# Nanobody variants against an AAA-type ATPase protein

The target was a bacterial ATPase AAA-type core domain-containing protein.

Target sequence: MFSNRFGKKAIYLLDEPEAALSPARQLAFLQIIKELEQEAQFIIATHSPILLGYPHAQIIDFDARPIRETRYEDTMHYIITRRFLENRSKMLQELFDEGDE

Starting nanobody, numbered sequentially along the chain: EVQVVESGGGLVQPGGSLRLSCAASGFSSDVSPDAIGWYRQAPGNQHERVAIILFFGSTIYPDSVKGRFTISRDNAKNTGYLQMNSLKSEDTAVYYCATILFEEDGSLTTYWGQGTQVTVSS

A model of the two together, with the target as the first chain:
């Protein structure tokens, strides 16, 4: 039941909060978001594969035409980062045109 | 060693104001709190967060104090402040400051002060 708490939640707009945070500290930041989400709504502009991965977050892809909601696993941030981490050497060879080296 | 010290508590009449300070020391020279929070506990109750300020300046308050309390921080001094206006008898409690670090292993570390008493009584 949505109680009379409507209008009690603050809305916070965050612009690339990950810019000052290492990956580990981004994970610590997720813990703070989780503790505060009952009292606040966070709207975050981010390129971070870690912050984008917050469970049950609604993700809006502003580069899509038309602009659309997307799943985490369908974001280019997730796709490219996962591929790079799993296939670093091969991906770098392709980027640098160093095939067969 | 990290130390957190609150000050500014005391006795005040209903409708009055107090300003609490939270001075943190003993952090490494490159480290400052990623968040500063104020909590209170009255006898027989669970503790309650009454304000928190995050490293990028966002502030969050519960409805019980919203519009009456204002948290701020001075990063150069590693000091947090809680301005309490329009105080009510139900604000009577021990007030604790928490300084929170985002650790490089992904965990949170919280350093608590000793507490400062605020009593609102006529």
């Amino acid at each position: 039941m949505f109680s009379n708490r409507f209008g009690k939640k603050a809305i916070y707009l965050l612009d690339e909060p990950e810019a000052a945070l290492s990956p580990a500290r981004q994970l610590a930041f997720l813990q703070i978001i989780k503790e505060l989400e009952q009292e606040a709504q966070f709207i975050i502009a981010t390129h971070s594969p870690i912050l984008l991965g917050y469970p049950h977050a609604q993700i809006i892809d502003f580069d899509a035409r038309p602009i659309r909601e997307t799943r985490y696993e369908d974001t280019m941030h997730y796709i490219i980062t996962r591929r790079f981490l799993e296939n670093r050497s091969k991906m770098l060879q392709e980027l640098f045109d160093e095939g067969d080296e | 060693e990290v130390q957190v010290v609150e000050s500014g508590g005391g006795l005040v009449q209903p409708g009055g104001s107090l300003r609490l300070s939270c001075a943190a020391s003993g952090f490494s020279s490159d480290v400052s709190p990623d968040a500063i929070g104020w909590y209170r506990q009255a006898p027989g109750n669970q503790h309650e967060r009454v304000a928190i300020i995050l490293f990028f300046g966002s502030t969050i308050y519960p409805d019980s104090v919203k519009g009456r309390f204002t948290i701020s921080r001075d990063n150069a001094k590693n000091t947090g402040y809680l301005q309490m206006n329009s105080l009510k008898s139900e604000d009577t409690a021990v007030y604790y400051c928490a300084t929170i670090l985002f650790e490089e292993d992904g965990s949170l570390t919280t350093y608590w002060g000793q507490g400062t008493q605020v009593t609102v009584s006529s």

All structures and outcomes here were computed from models of the binding interface, and none was measured.

## I100L

I100L, in the nanobody's CDR3, made predicted binding far weaker. I100 had rested against I32 on a target helix, whereas the leucine variant could not be placed with confidence. Leucine is similar in size and hydrophobicity but branches one carbon further out, so the fit probably depended on shape.

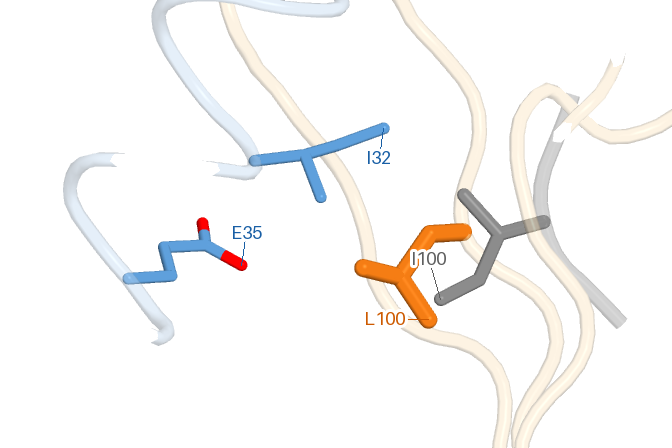
I100L, with the old side chain in gray, the new one in orange and target residues I32 and E35 in blue. Only one of the repeated predictions is pictured each time, with dashes for its possible hydrogen bonds; the text follows the consensus of the predictions, so the two can differ.

## G106R

Computed binding went down sharply with G106R, also in CDR3. The glycine backbone had hydrogen-bonded to target Q31, and no reliable pose emerged with arginine. A loop lying that close to the helix may have had no room for a long, charged side chain.

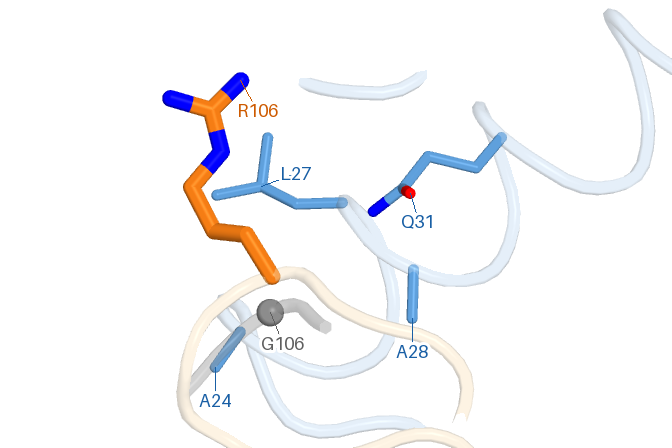
G106R laid onto the earlier design's pose, with target A24, L27, A28 and Q31.

## F102Y

F102Y brought a large predicted loss. This CDR3 phenylalanine had packed against target R25, A28, F29 and I32 while its backbone hydrogen-bonded to R25. The variant's placement was uncertain, but a hydroxyl would plausibly be costly to bury in such a mostly nonpolar patch.

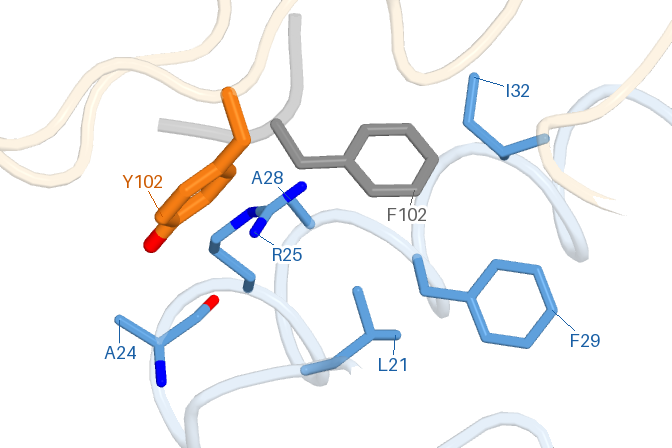
F102Y overlaid on the earlier pose, among target L21, A24, R25, A28, F29 and I32.

## G106N

Predicted affinity was much lower with G106N. No dependable model showed whether the backbone bond to target Q31 survived. Asparagine is neutral and shorter than arginine, which suggested that even moderate bulk was unwelcome here, with or without a charge.

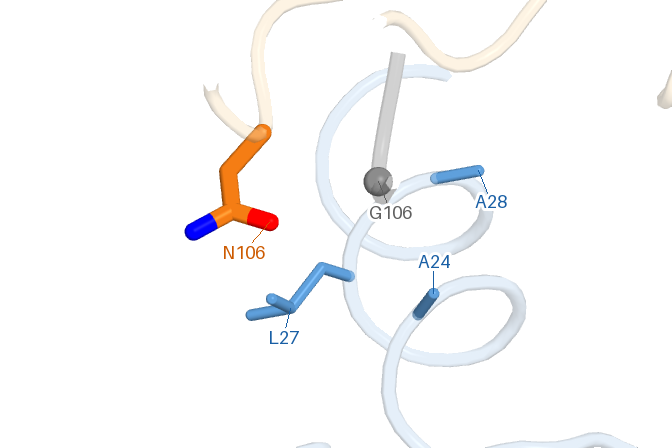
G106N beside target A24, L27 and A28.

## D34Q

In CDR1, D34Q greatly weakened predicted binding. D34 had formed a salt bridge with target R25, and the variant lacked a convincing pose. Glutamine can hydrogen-bond but is longer and uncharged, so loss of the ion pair was a likely cause.

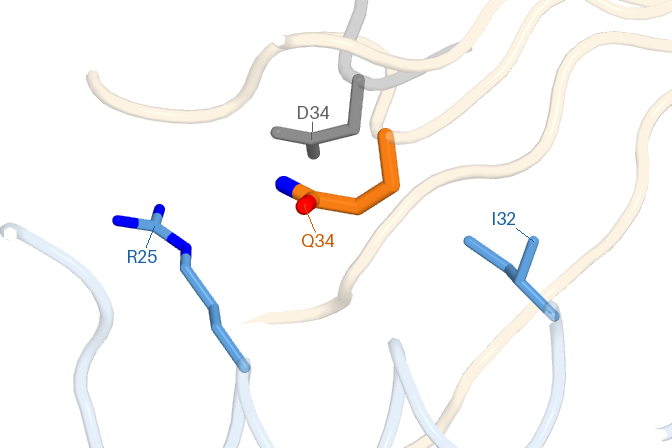
D34Q with target R25 and I32.

## L108G

A steep predicted loss followed L108G in CDR3. The leucine had covered target A28, Q31 and I32, and without it the complex was poorly defined. Glycine offers no side chain to that face of the helix and may also have loosened the loop.

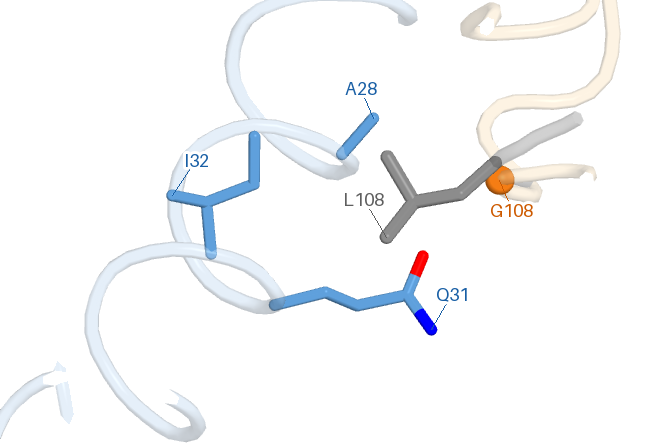
L108G opposite target A28, Q31 and I32.

## L108M

L108M lowered predicted affinity too, though less severely. Its pose was too uncertain to compare with leucine's packing against target A28, Q31 and I32. Methionine presumably preserved some hydrophobic contact, but its flexible, unbranched chain may have filled the site less well.

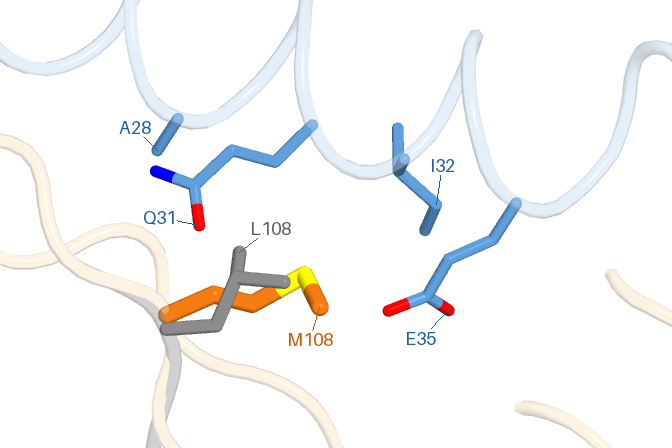
L108M near target A28, Q31, I32 and E35.

## L108E

With L108E, computed binding fell a long way, and no trustworthy pose remained. A carboxylate would be a poor replacement for leucine against target A28 and I32, and nearby target E35 might repel it. Together, the substitutions at 108 pointed to a need for both hydrophobicity and shape.

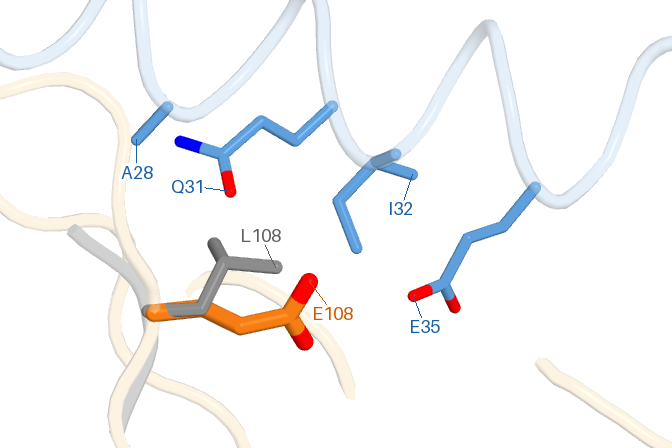
L108E superimposed on the earlier pose, with target A28, Q31, I32 and E35.

## F55V

Predicted binding was weaker with F55V in CDR2. The ring had lain against target L21 and F29, while valine's contacts could not be assigned reliably. Although still hydrophobic, valine was probably too short to span the same surface.

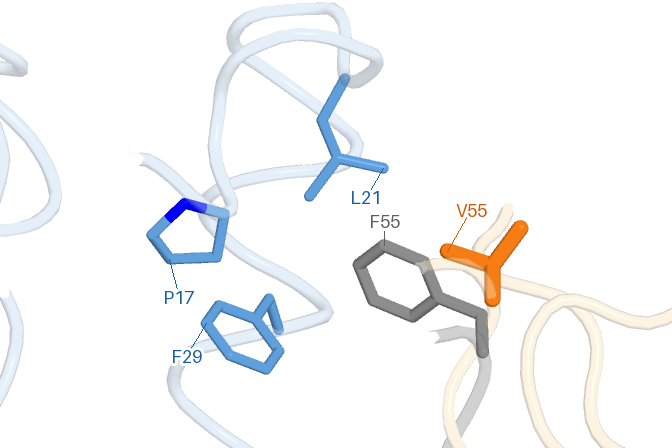
F55V with target P17, L21 and F29.

## G106S

G106S left predicted affinity about the same. Serine kept the backbone hydrogen bond to target Q31 and added packing against target L27, so a small side chain could fit. The cost of partly burying its hydroxyl may have offset the new contact. The starting nanobody remained the current lead.

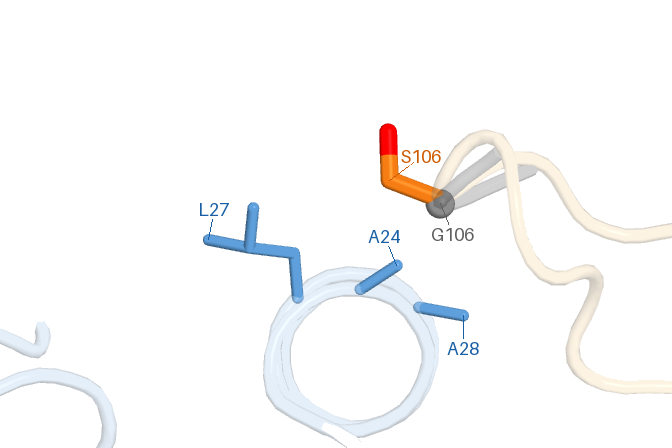
G106S alongside target A24, L27 and A28.

## E104L

E104L, in CDR3, produced a large drop in computed binding. The glutamate had hydrogen-bonded to target S22 and lain along target R25, and the variant gave no well-defined complex. Leucine can neither accept that side-chain bond nor complement arginine's charge, which could account for the drop.

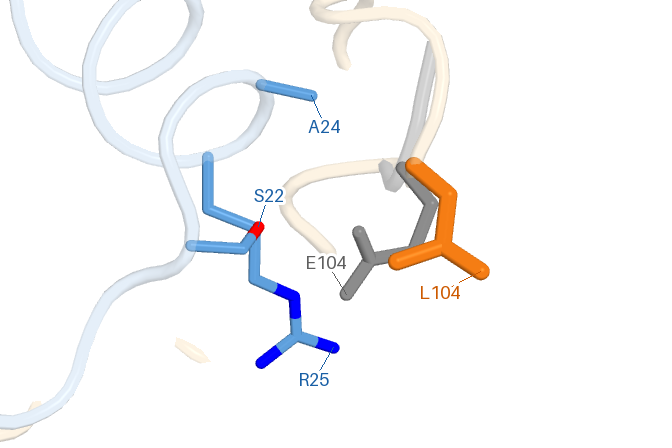
E104L near target S22, A24 and R25.

## D34W

Predicted affinity was far lower for D34W, whose binding mode was unresolved. Tryptophan removed the charge that had paired with target R25 and added considerable bulk. Since glutamine had also fared badly, the missing salt bridge was the simplest shared explanation.

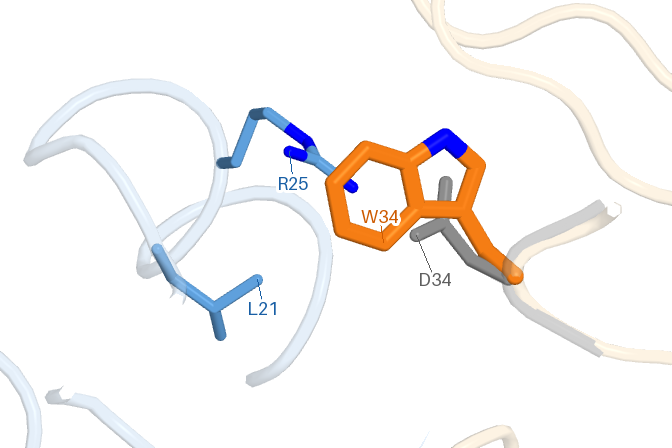
D34W placed on the earlier pose, with target L21 and R25.

## G106A

G106A gave a predicted gain. Alanine retained the backbone hydrogen bond to target Q31 and, unlike glycine, packed against target A24 and L27. Its methyl group apparently filled a small nonpolar space without the burden of serine's hydroxyl. This variant became the current lead.

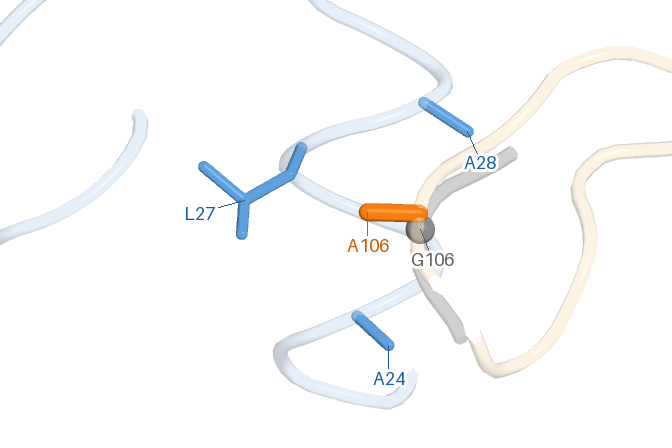
G106A with target A24, L27 and A28.

## T59A

Adding T59A in CDR2 made predicted binding stronger. T59 had made a backbone hydrogen bond to Y12 on a target strand, whereas A59 only grazed that residue in this model. The contacts did not explain the gain. The current lead now carried G106A and T59A.

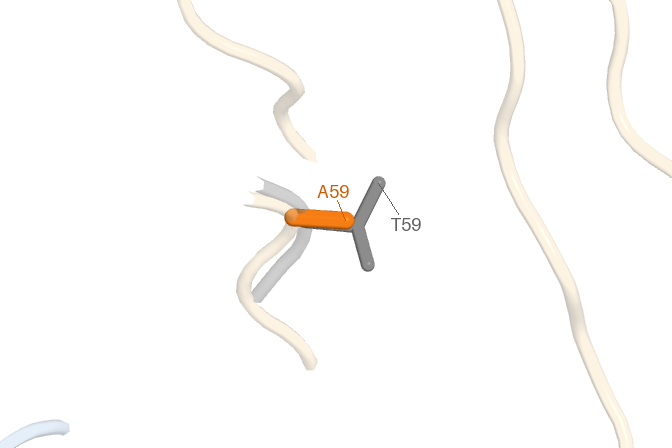
T59A, with no target residue close enough to be drawn.

## A106L

Relative to that lead, A106L caused a large predicted loss. Alanine had fitted against target A24 and L27 with its backbone bonded to Q31, but leucine yielded no credible pose. Because leucine is also nonpolar, size was the likely problem, as with arginine and asparagine.

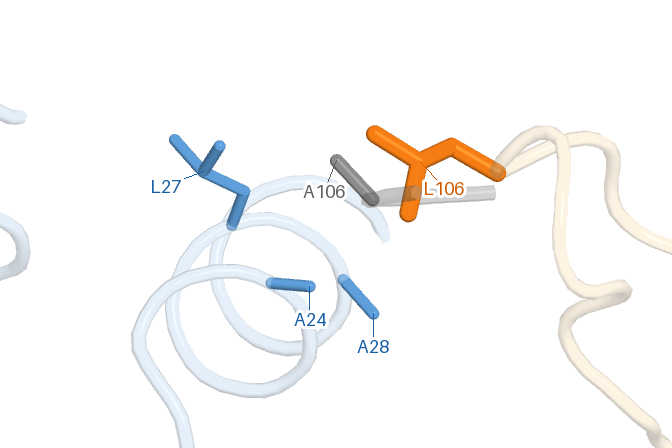
A106L beside target A24, L27 and A28.

## F56T

Computed binding went up with F56T in CDR2. In the current lead, F56 had contacted target L14, P17 and F29, and threonine kept only L14. Reduced contact did not itself explain a gain, though the smaller residue may have let the loop settle more comfortably. F56T was carried forward with G106A and T59A.

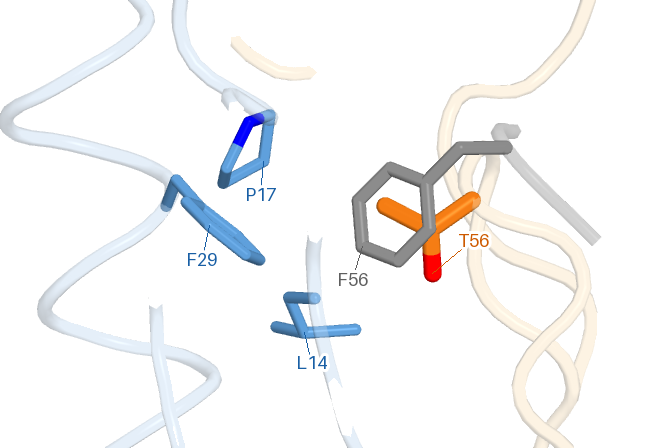
F56T with target L14, P17 and F29.

## E103R

E103R, in CDR3, made no appreciable difference to predicted binding. Glutamate and arginine alike only brushed target A24, R25 and A28, which probably explained why a charge reversal mattered so little. The mutation was not kept.

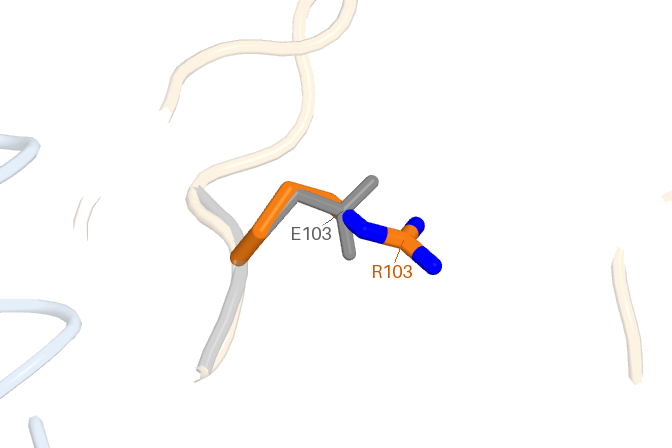
E103R, with no target residue near enough to appear.

## The design with F56T, T59A and G106A

The best design combined these mutations: EVQVVESGGGLVQPGGSLRLSCAASGFSSDVSPDAIGWYRQAPGNQHERVAIILFTGSAIYPDSVKGRFTISRDNAKNTGYLQMNSLKSEDTAVYYCATILFEEDASLTTYWGQGTQVTVSS

Its predicted binding was far stronger than the starting nanobody's, with an interface modelled at moderate confidence. In this model A59 did make the backbone hydrogen bond to target Y12, so that bond did not require threonine. Framework D63 hydrogen-bonded to the backbone of target G7, while the initial bond from framework K66 to the backbone of target K8 was absent.

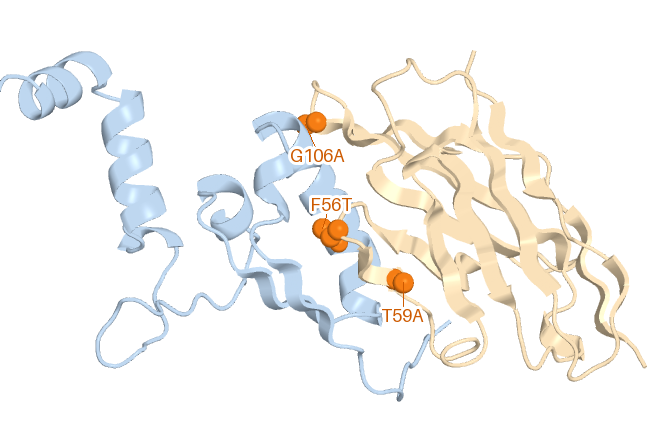
The whole final complex, with the target in pale blue, the nanobody in pale orange and the side chains changed by F56T, T59A and G106A as orange spheres.

## What this target wants from a binder

The predictions favored closely fitted hydrophobic side chains along the target helix from A24 to I32: isoleucine at nanobody position 100, phenylalanine at 102 and leucine at 108. Even conservative replacements lowered predicted affinity. At 106 they favored alanine, tolerated glycine and serine, and penalized every larger residue tried. Around target R25 and S22, they favored the nanobody's acidic D34 and E104.

In CDR2, the models preferred phenylalanine to valine at 55, against target L21 and F29, but the smaller threonine at 56 and alanine at 59. Nanobody I52, L54, S58 and I60 together covered target Y12, L36, A40 and F42, and framework R49 paired with target E39. Those positions were not varied, so their preferences remained unknown.

The predictions therefore argued against removing the acids at 34 and 104, crowding 106, shrinking 55 or 108, or adding polarity at 102 or 108. They favored keeping these anchors and making small adjustments beside them.